Engineer: The target is a photolyase/cryptochrome alpha/beta domain-containing protein from a viral metagenome, possibly just one domain of it.

Target sequence: MILIIRGHLRETFNNNDFYNLLKKIYETNNILKIYIHTWNIFSNNISWREINENKKEVTEKIMYEYFRELKDLIKHIIIDDDNKIELIGNLEGKIAGTKMPVLGWKNYWYSQFKIIDYIKSTNDLNSSELIVNLRFDVLNNSNSINQNWIIYFIKNNLDTCFYKNKFFIDDEILGLDNIYLGNINTMYKLIYNFNNNLDTIIKKYKTKHPEYLVYYENNCLTPK

The starting design is a 93-residue minibinder: MLEKYLKKLARLAARRLAGESSIDLDGQAYQALRRVMRLGYEEYGEAVDESEDMRRLPFEKQMEKTAEMLREHGFEPDEETKETIRRIKEKFG

A model of the two together, with the target as the first chain:
Amino acid sequence: MILIIRGHLRETFNNNDFYNLLKKIYETNNILKIYIHTWNIFSNNISWREINENKKEVTEKIMYEYFRELKDLIKHIIIDDDNKIELIGNLEGKIAGTKMPVLGWKNYWYSQFKIIDYIKSTNDLNSSELIVNLRFDVLNNSNSINQNWIIYFIKNNLDTCFYKNKFFIDDEILGLDNIYLGNINTMYKLIYNFNNNLDTIIKKYKTKHPEYLVYYENNCLTPK
Amino acid sequence: MLEKYLKKLARLAARRLAGESSIDLDGQAYQALRRVMRLGYEEYGEAVDESEDMRRLPFEKQMEKTAEMLREHGFEPDEETKETIRRIKEKFG
């Protein structure tokens, strides 16, 4: 099993909650390989939420120190500067009818593409190897998400991802952008489409809530 | 479907109010809450989970606010759900 961890660190390393989550995922007897994409600062202020900027430098050393014995599972780390990356299409304004900055969403899909593209380039394209893809700050994003729910979600959908080549988001009917389940092929297809075609996808679903775009588009990208 | 999942959510929330905590209870409860939120949005066009203040509320208060939105659109909760909401208000304000 592959674990993708992506996005800004924010406050994730201020306590052991995320480390305990990783340890619990590991203890379920799955082979775990960790691939990380993050940014060179702890947090920026490009969000629909009120988030304080923290320009403290992110390094591999900080991650190895936090991961402790789990650092030996880390296969690759990418740390990017959001001022030095090349994004596709429109970068200005907010998604229509919301407070969500377009730039923040472009960075969100770029981050995931950068690491899934690396995984695909170093693994068999037809690999059925399972992927859990989650944010660093997944436990701090909403009080409707906790460790028990994440473990339940993985446990109940893992076999379906393996035997049926299925892709899952944190609720198959309701999409939140915190956690995805799939394999290399299904994960790559989703992320590639959103990274390359986000402007078109936003227009296609302009009457739908933006956090649910993965649900609406996912029916077009995954085998049944 | 909305009535079914709201009833399921209320029963799971009542178990949490009584102090029960487990992987299976939390997994089902959080999934039911998200499902009710989405179905409510698809039916009535109002997303209750968009604000930072909403996302920082305890799970039970998020359920209460979601049920309140549904009621404002004419979806009356059943008596069991109303009782759970009353207990949430007693505990959390």

Where does it sit?

Analyst: Against the target's S142 to N146 loop, the helix carrying N148, W149 and Y152, and a patch around E211 and Y212. The binder faces these mainly with helices 2 and 3. Every structure and outcome here is a computed prediction, with no binding measured. Each mutant is compared with the parent, the best design so far.

Engineer: Take S22F/L57H, both in binder loops. S22 grazes target N148, and the L57 backbone hydrogen-bonds to target N143. How would you describe the impact on binding?

Analyst: Strongly negative, most likely. The mutant has no reliable predicted placement on the target. Either ring might disturb its loop, but the swaps can't be separated.

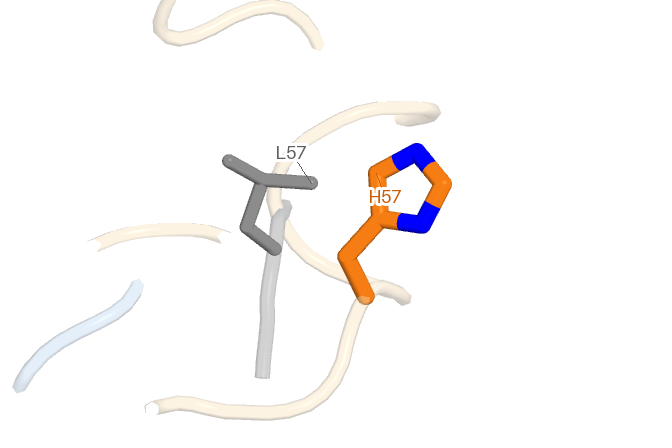
L57H, with no target residue near enough to draw; close-ups show old side chains in gray, new ones in orange and target residues in blue. The close-ups each come from a single predicted structure, whose polar contacts are dashed; the text counts only contacts that most of the models share.

Engineer: Y30F/E43R is in helix 2. Y30 lies against target S144, I145, N146 and W149, hydrogen-bonding to N146 and the N143 backbone. E43 has no lasting contact. Better binder or worse?

Analyst: Worse, by prediction, so the parent stays. F30 loses the hydrogen bonds and I145, binder R55 leaves target S142, and R43 makes no stable contact. Either swap could be responsible.

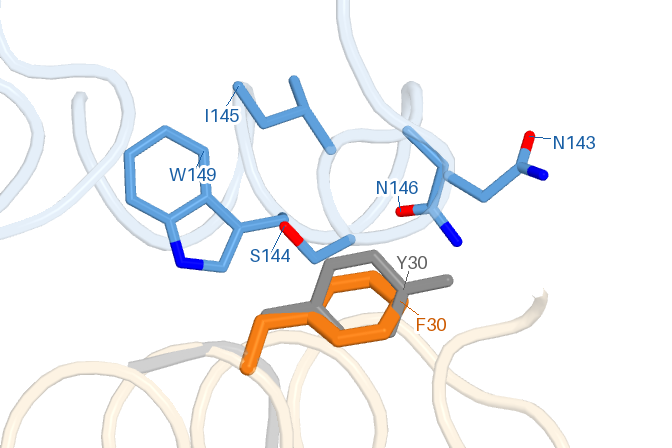
Y30F with target N143, S144, I145, N146 and W149.

Engineer: Further along helix 2, R38 rests on target Y212, while Y41 touches Y212 and H209 and hydrogen-bonds to the H209 backbone. What would you expect R38I/Y41D to do to binding strength?

Analyst: Probably weaken it greatly. No dependable binding arrangement emerges. Both side chains shorten and an aromatic ring becomes an acid, which may leave target Y212 uncovered.

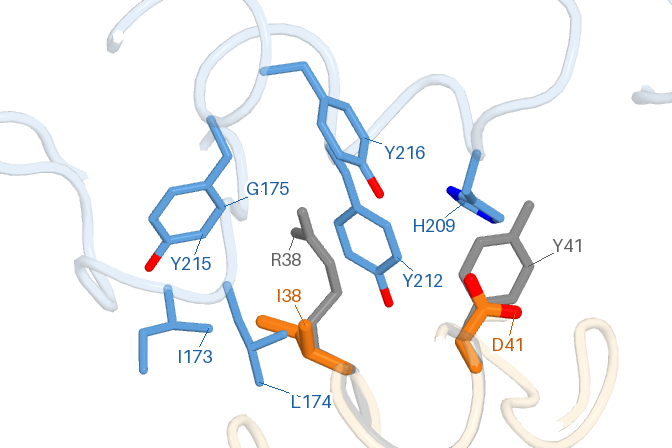
R38I/Y41D laid onto the parent's pose, with target residues including I173, H209, Y212 and Y216.

Engineer: G27, in helix 2, only brushes target W149 and Y152. What is the impact of G27L?

Analyst: Negative, most likely. L27 reaches target W149, Y152 and I173, but the binder shifts and its I23 loses target N148, I151 and Y152. Despite fresh contacts from binder R34 and Y41, the added bulk seems to pry that end away.

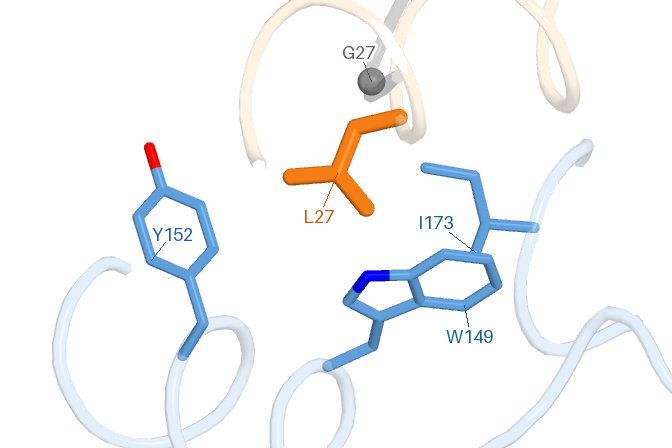
G27L with target W149, Y152 and I173, the old binder laid onto the new pose.

Engineer: In helix 2, M37 has no regular partner and R38 leans on target Y212. Does M37R/R38K make a better or a worse binder?

Analyst: A better one, as modelled, and it becomes the parent. R37 forms a salt bridge with target E172, both new residues touch target I173, and binder R34 also meets E172. Binder E52 loses its salt bridge to target R49. Positive charge plausibly suits this acidic loop, though neither swap is tested alone.

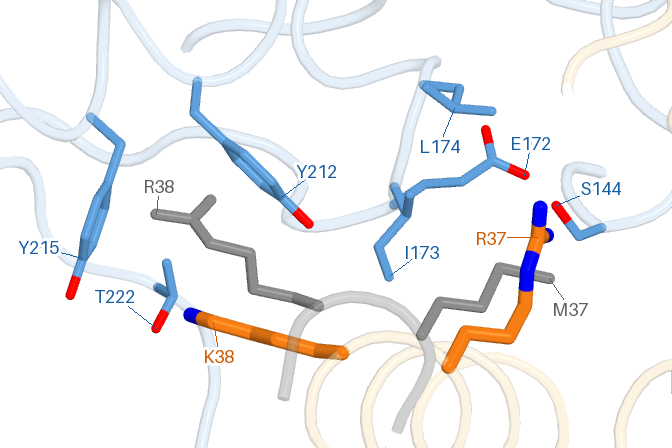
M37R/R38K with target residues including E172, I173, L174 and Y212.

Engineer: Now the S22 backbone hydrogen-bonds to target N148, and Y30 still covers target S144 to N146 and W149, hydrogen-bonding to N146. What should S22K/Y30L do to binding?

Analyst: Probably weaken it sharply. The prediction can't place this mutant with any certainty. Leucine may be a poor substitute for a flat ring, or lysine may upset the loop.

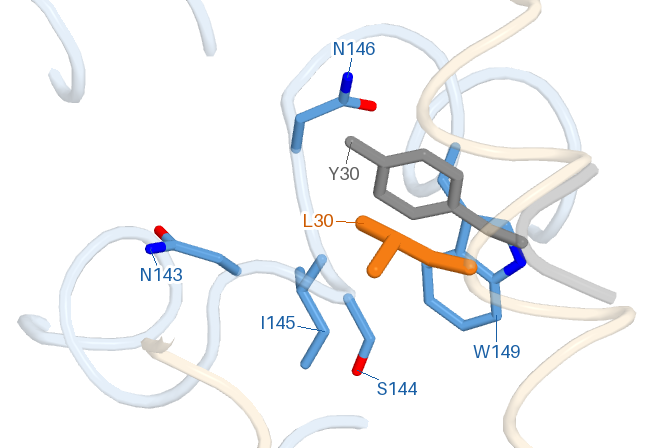
Y30L laid onto the parent's pose, with target N143 to N146 and W149.

Engineer: R34, in helix 2, hydrogen-bonds to the target's S144 backbone, forms a salt bridge with D170 and touches W149, D171 and E172. Binder loop residue A47 has no firm contact. How would you describe R34K/A47P?

Analyst: Very negative for binding, most likely. K34 touches only target E172 and I173, and P47 skims target Y212. Binder R35 and R37 lose their salt bridges, outweighing gains at binder Q31 and E52, it seems. Lysine keeps the charge but lacks arginine's broad hydrogen-bonding group. The proline may also contribute.

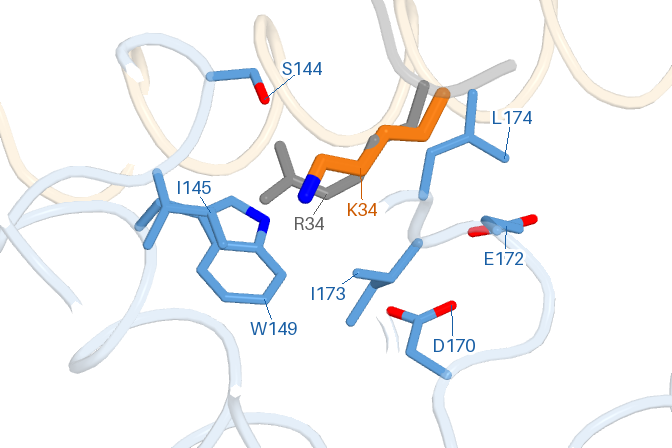
R34K with target residues including S144, W149, D170, E172 and I173.

Engineer: Back to G27, in faint contact with target W149 and Y152. Is G27W a better or a worse binder?

Analyst: Far worse in the prediction, with no trustworthy pose. Together with leucine, this suggests the helix needs to lie close to those target rings, leaving little room for a side chain.

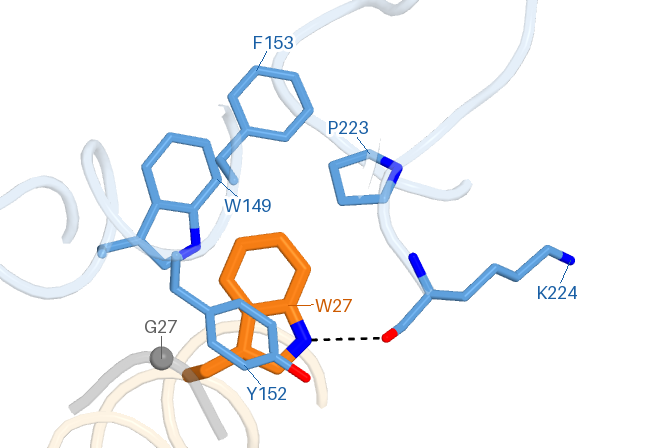
G27W with target residues including W149, Y152 and F153.

Engineer: R35, in helix 2, forms a salt bridge with target D171, hydrogen-bonds to the P223 backbone and touches K224. E52, in helix 3, lies against target R49. What would R35L/E52F do to affinity?

Analyst: Probably weaken it a great deal. Neither new residue holds a contact. The binder shifts, its R34 losing the hydrogen bond to target S144 and its R55 losing target S142 and N143. Hydrophobic groups seem ill suited to these charged partners, though either swap could dominate.

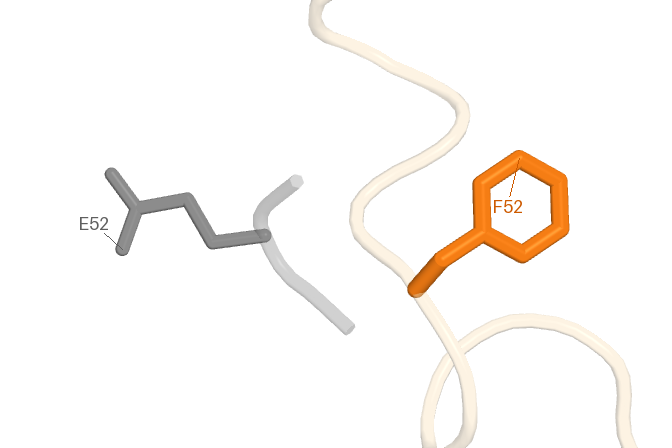
E52F, the old binder laid onto the new pose, with no target residue close enough to draw.

Engineer: What is the impact of S22Y alone, where the parent's backbone hydrogen-bonds to target N148?

Analyst: Heavily negative, most likely, with no convincing docked structure. A backbone bond needs no particular side chain, so the contact doesn't explain this. Serine may help shape the loop, which would fit the mutants carrying phenylalanine and lysine here too.

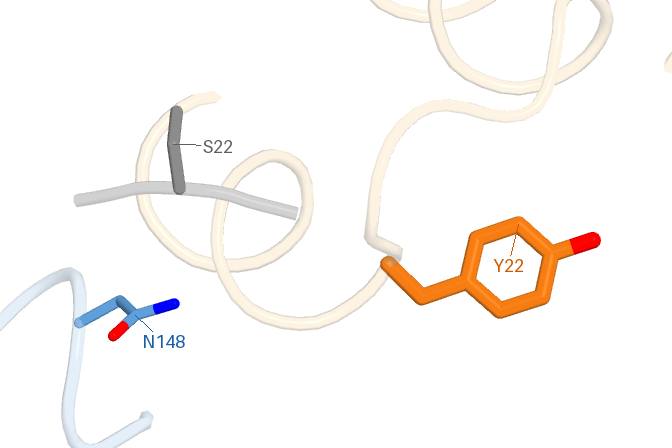
S22Y laid onto the parent's pose, with target N148.

Engineer: R55, in helix 3, touches target W48, S142 and L174, hydrogen-bonds to the N143 and L174 backbones, and pairs with E211. It also sits near the positive target R49. Does R55Q give a better or a worse binder?

Analyst: A much worse one, as computed. Q55 only grazes target S142 and N143, and binder R37, Y41 and L57 lose contacts too. Arginine's reach and charge apparently matter more than any repulsion from R49.

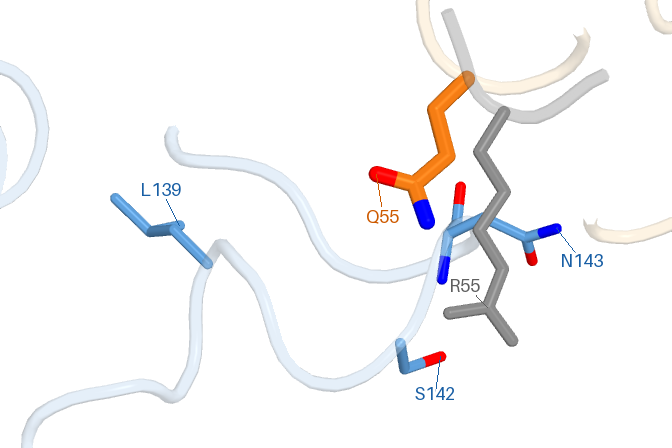
R55Q with target L139, S142 and N143, the old binder laid onto the new pose.

Engineer: Y30 lies on target S144, I145, N146 and W149 and hydrogen-bonds to N146. What do you expect from Y30F by itself?

Analyst: Probably stronger binding, and this becomes the parent. F30 keeps that packing without the hydrogen bond. Binder E52 regains its salt bridge, while R35 and R37 lose theirs and K38 leaves target I173. The hydroxyl may cost more to bury than its bond repays. The earlier decline with Y30F/E43R could reflect E43R or the different parent.

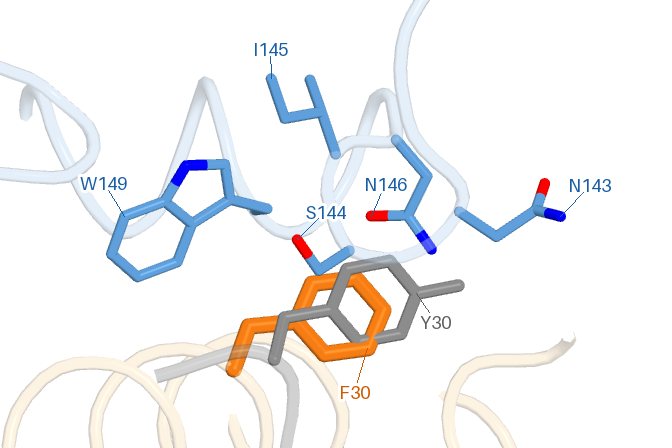
Y30F with target N143 to N146 and W149.

Engineer: P58, in the loop after helix 3, has only a glancing contact with target N143. How would you describe the effect of P58V?

Analyst: Severely negative, most likely. The modelled complex becomes too uncertain to read. Proline's rigidity may hold the preceding binder backbone in position for hydrogen bonding to N143.

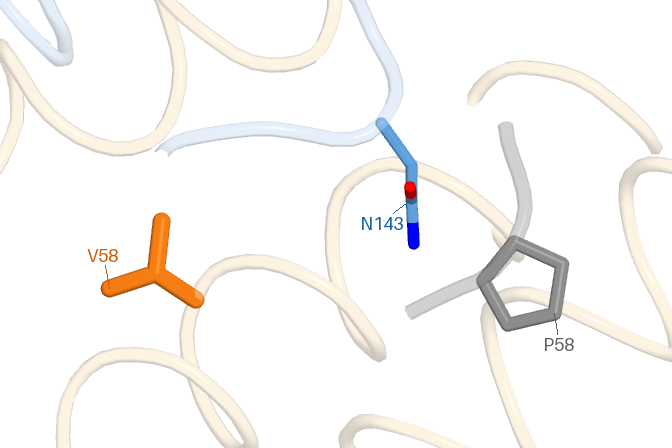
P58V laid onto the parent's pose, with target N143.

Engineer: Binder V48 sits in the loop before helix 3, with no consistent target contact. Is V48T better or worse?

Analyst: A better binder, by prediction, so it is the new parent. T48 has no stable partner either, and the contacts don't explain the gain. A polar group of similar size may simply suit that loop.

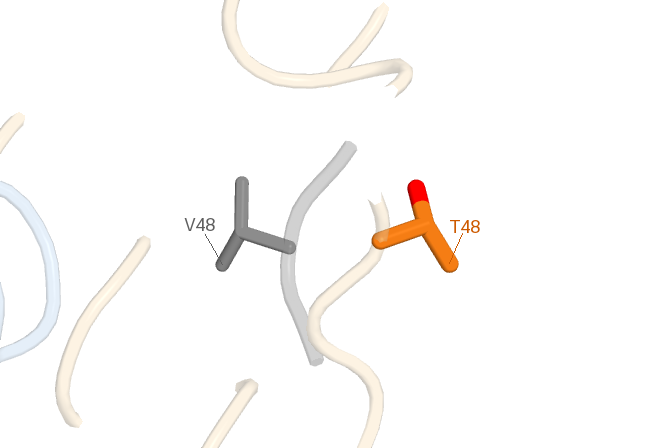
V48T, with no target residue near enough to draw.

Engineer: Q28, in helix 2, rests against target Y152. What would Q28E do to binding strength, if anything?

Analyst: Probably nothing, and the parent stays. E28 touches Y152 as well, suggesting that shape matters more than charge here.

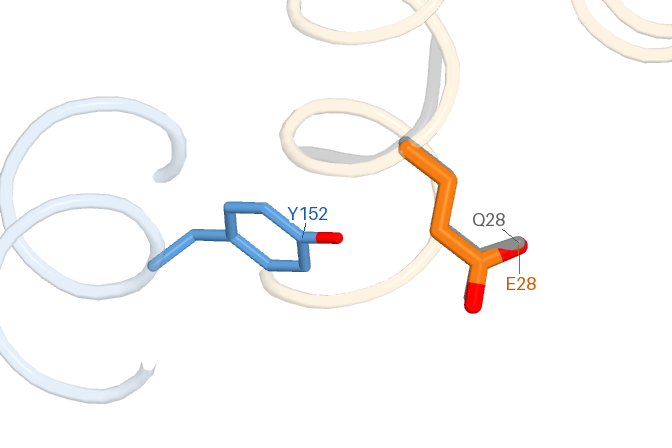
Q28E with target Y152.

Engineer: F30 sits on target S144, I145, N146 and W149. What is the impact of restoring tyrosine with F30Y?

Analyst: Strongly negative, most likely. Y30 keeps the packing and recovers the hydrogen bond to N146. Both single swaps thus favor phenylalanine, perhaps because of the cost of burying a hydroxyl, though the contacts don't account for the size of the drop.

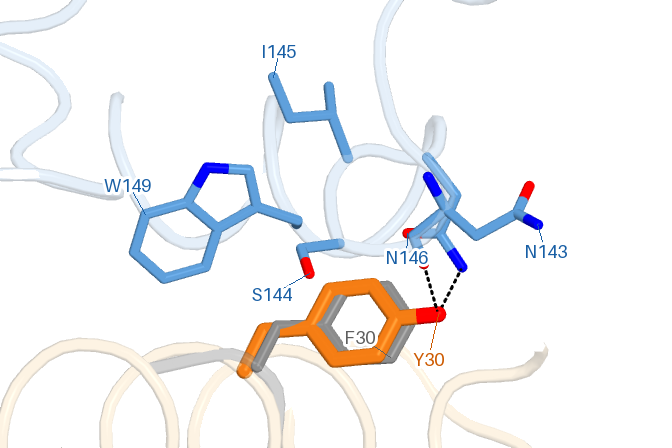
F30Y with target N143 to N146 and W149.

Engineer: Which design comes out best overall?

Analyst: The one carrying Y30F/M37R/R38K/V48T. It is predicted to bind far better than the start, with a confidently modelled interface in which R37 again pairs with target E172 and K38 touches target I173.

Final sequence: MLEKYLKKLARLAARRLAGESSIDLDGQAFQALRRVRKLGYEEYGEATDESEDMRRLPFEKQMEKTAEMLREHGFEPDEETKETIRRIKEKFG

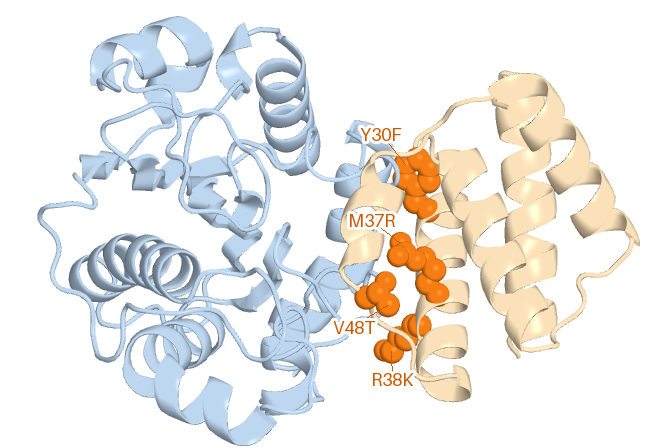
The final complex, with the target pale blue, the binder pale orange and side chains changed from the start as orange spheres.

Engineer: So what does this target want from a binder?

Analyst: The predictions favor phenylalanine at binder position 30, over target S144 to N146 and W149, and glycine at 27, which seems to let binder I23 reach target N148, I151 and Y152. They favor basic residues facing the target's D170 to I173 loop, with R34, R37 and K38, and a ring at 41 against target Y212, although that evidence comes from paired swaps. Binder R55 should stay to pair with target E211, and P58 to support, presumably, the backbone bonds from positions 55 to 57 to target N143. Threonine is preferred at binder 48, and 28 accepts glutamine or glutamate.

They disfavor large side chains at binder 22 and 27, a hydroxyl on the ring at 30, and making 35 and 52 both hydrophobic. An extra contact or hydrogen bond does not by itself mean better predicted binding.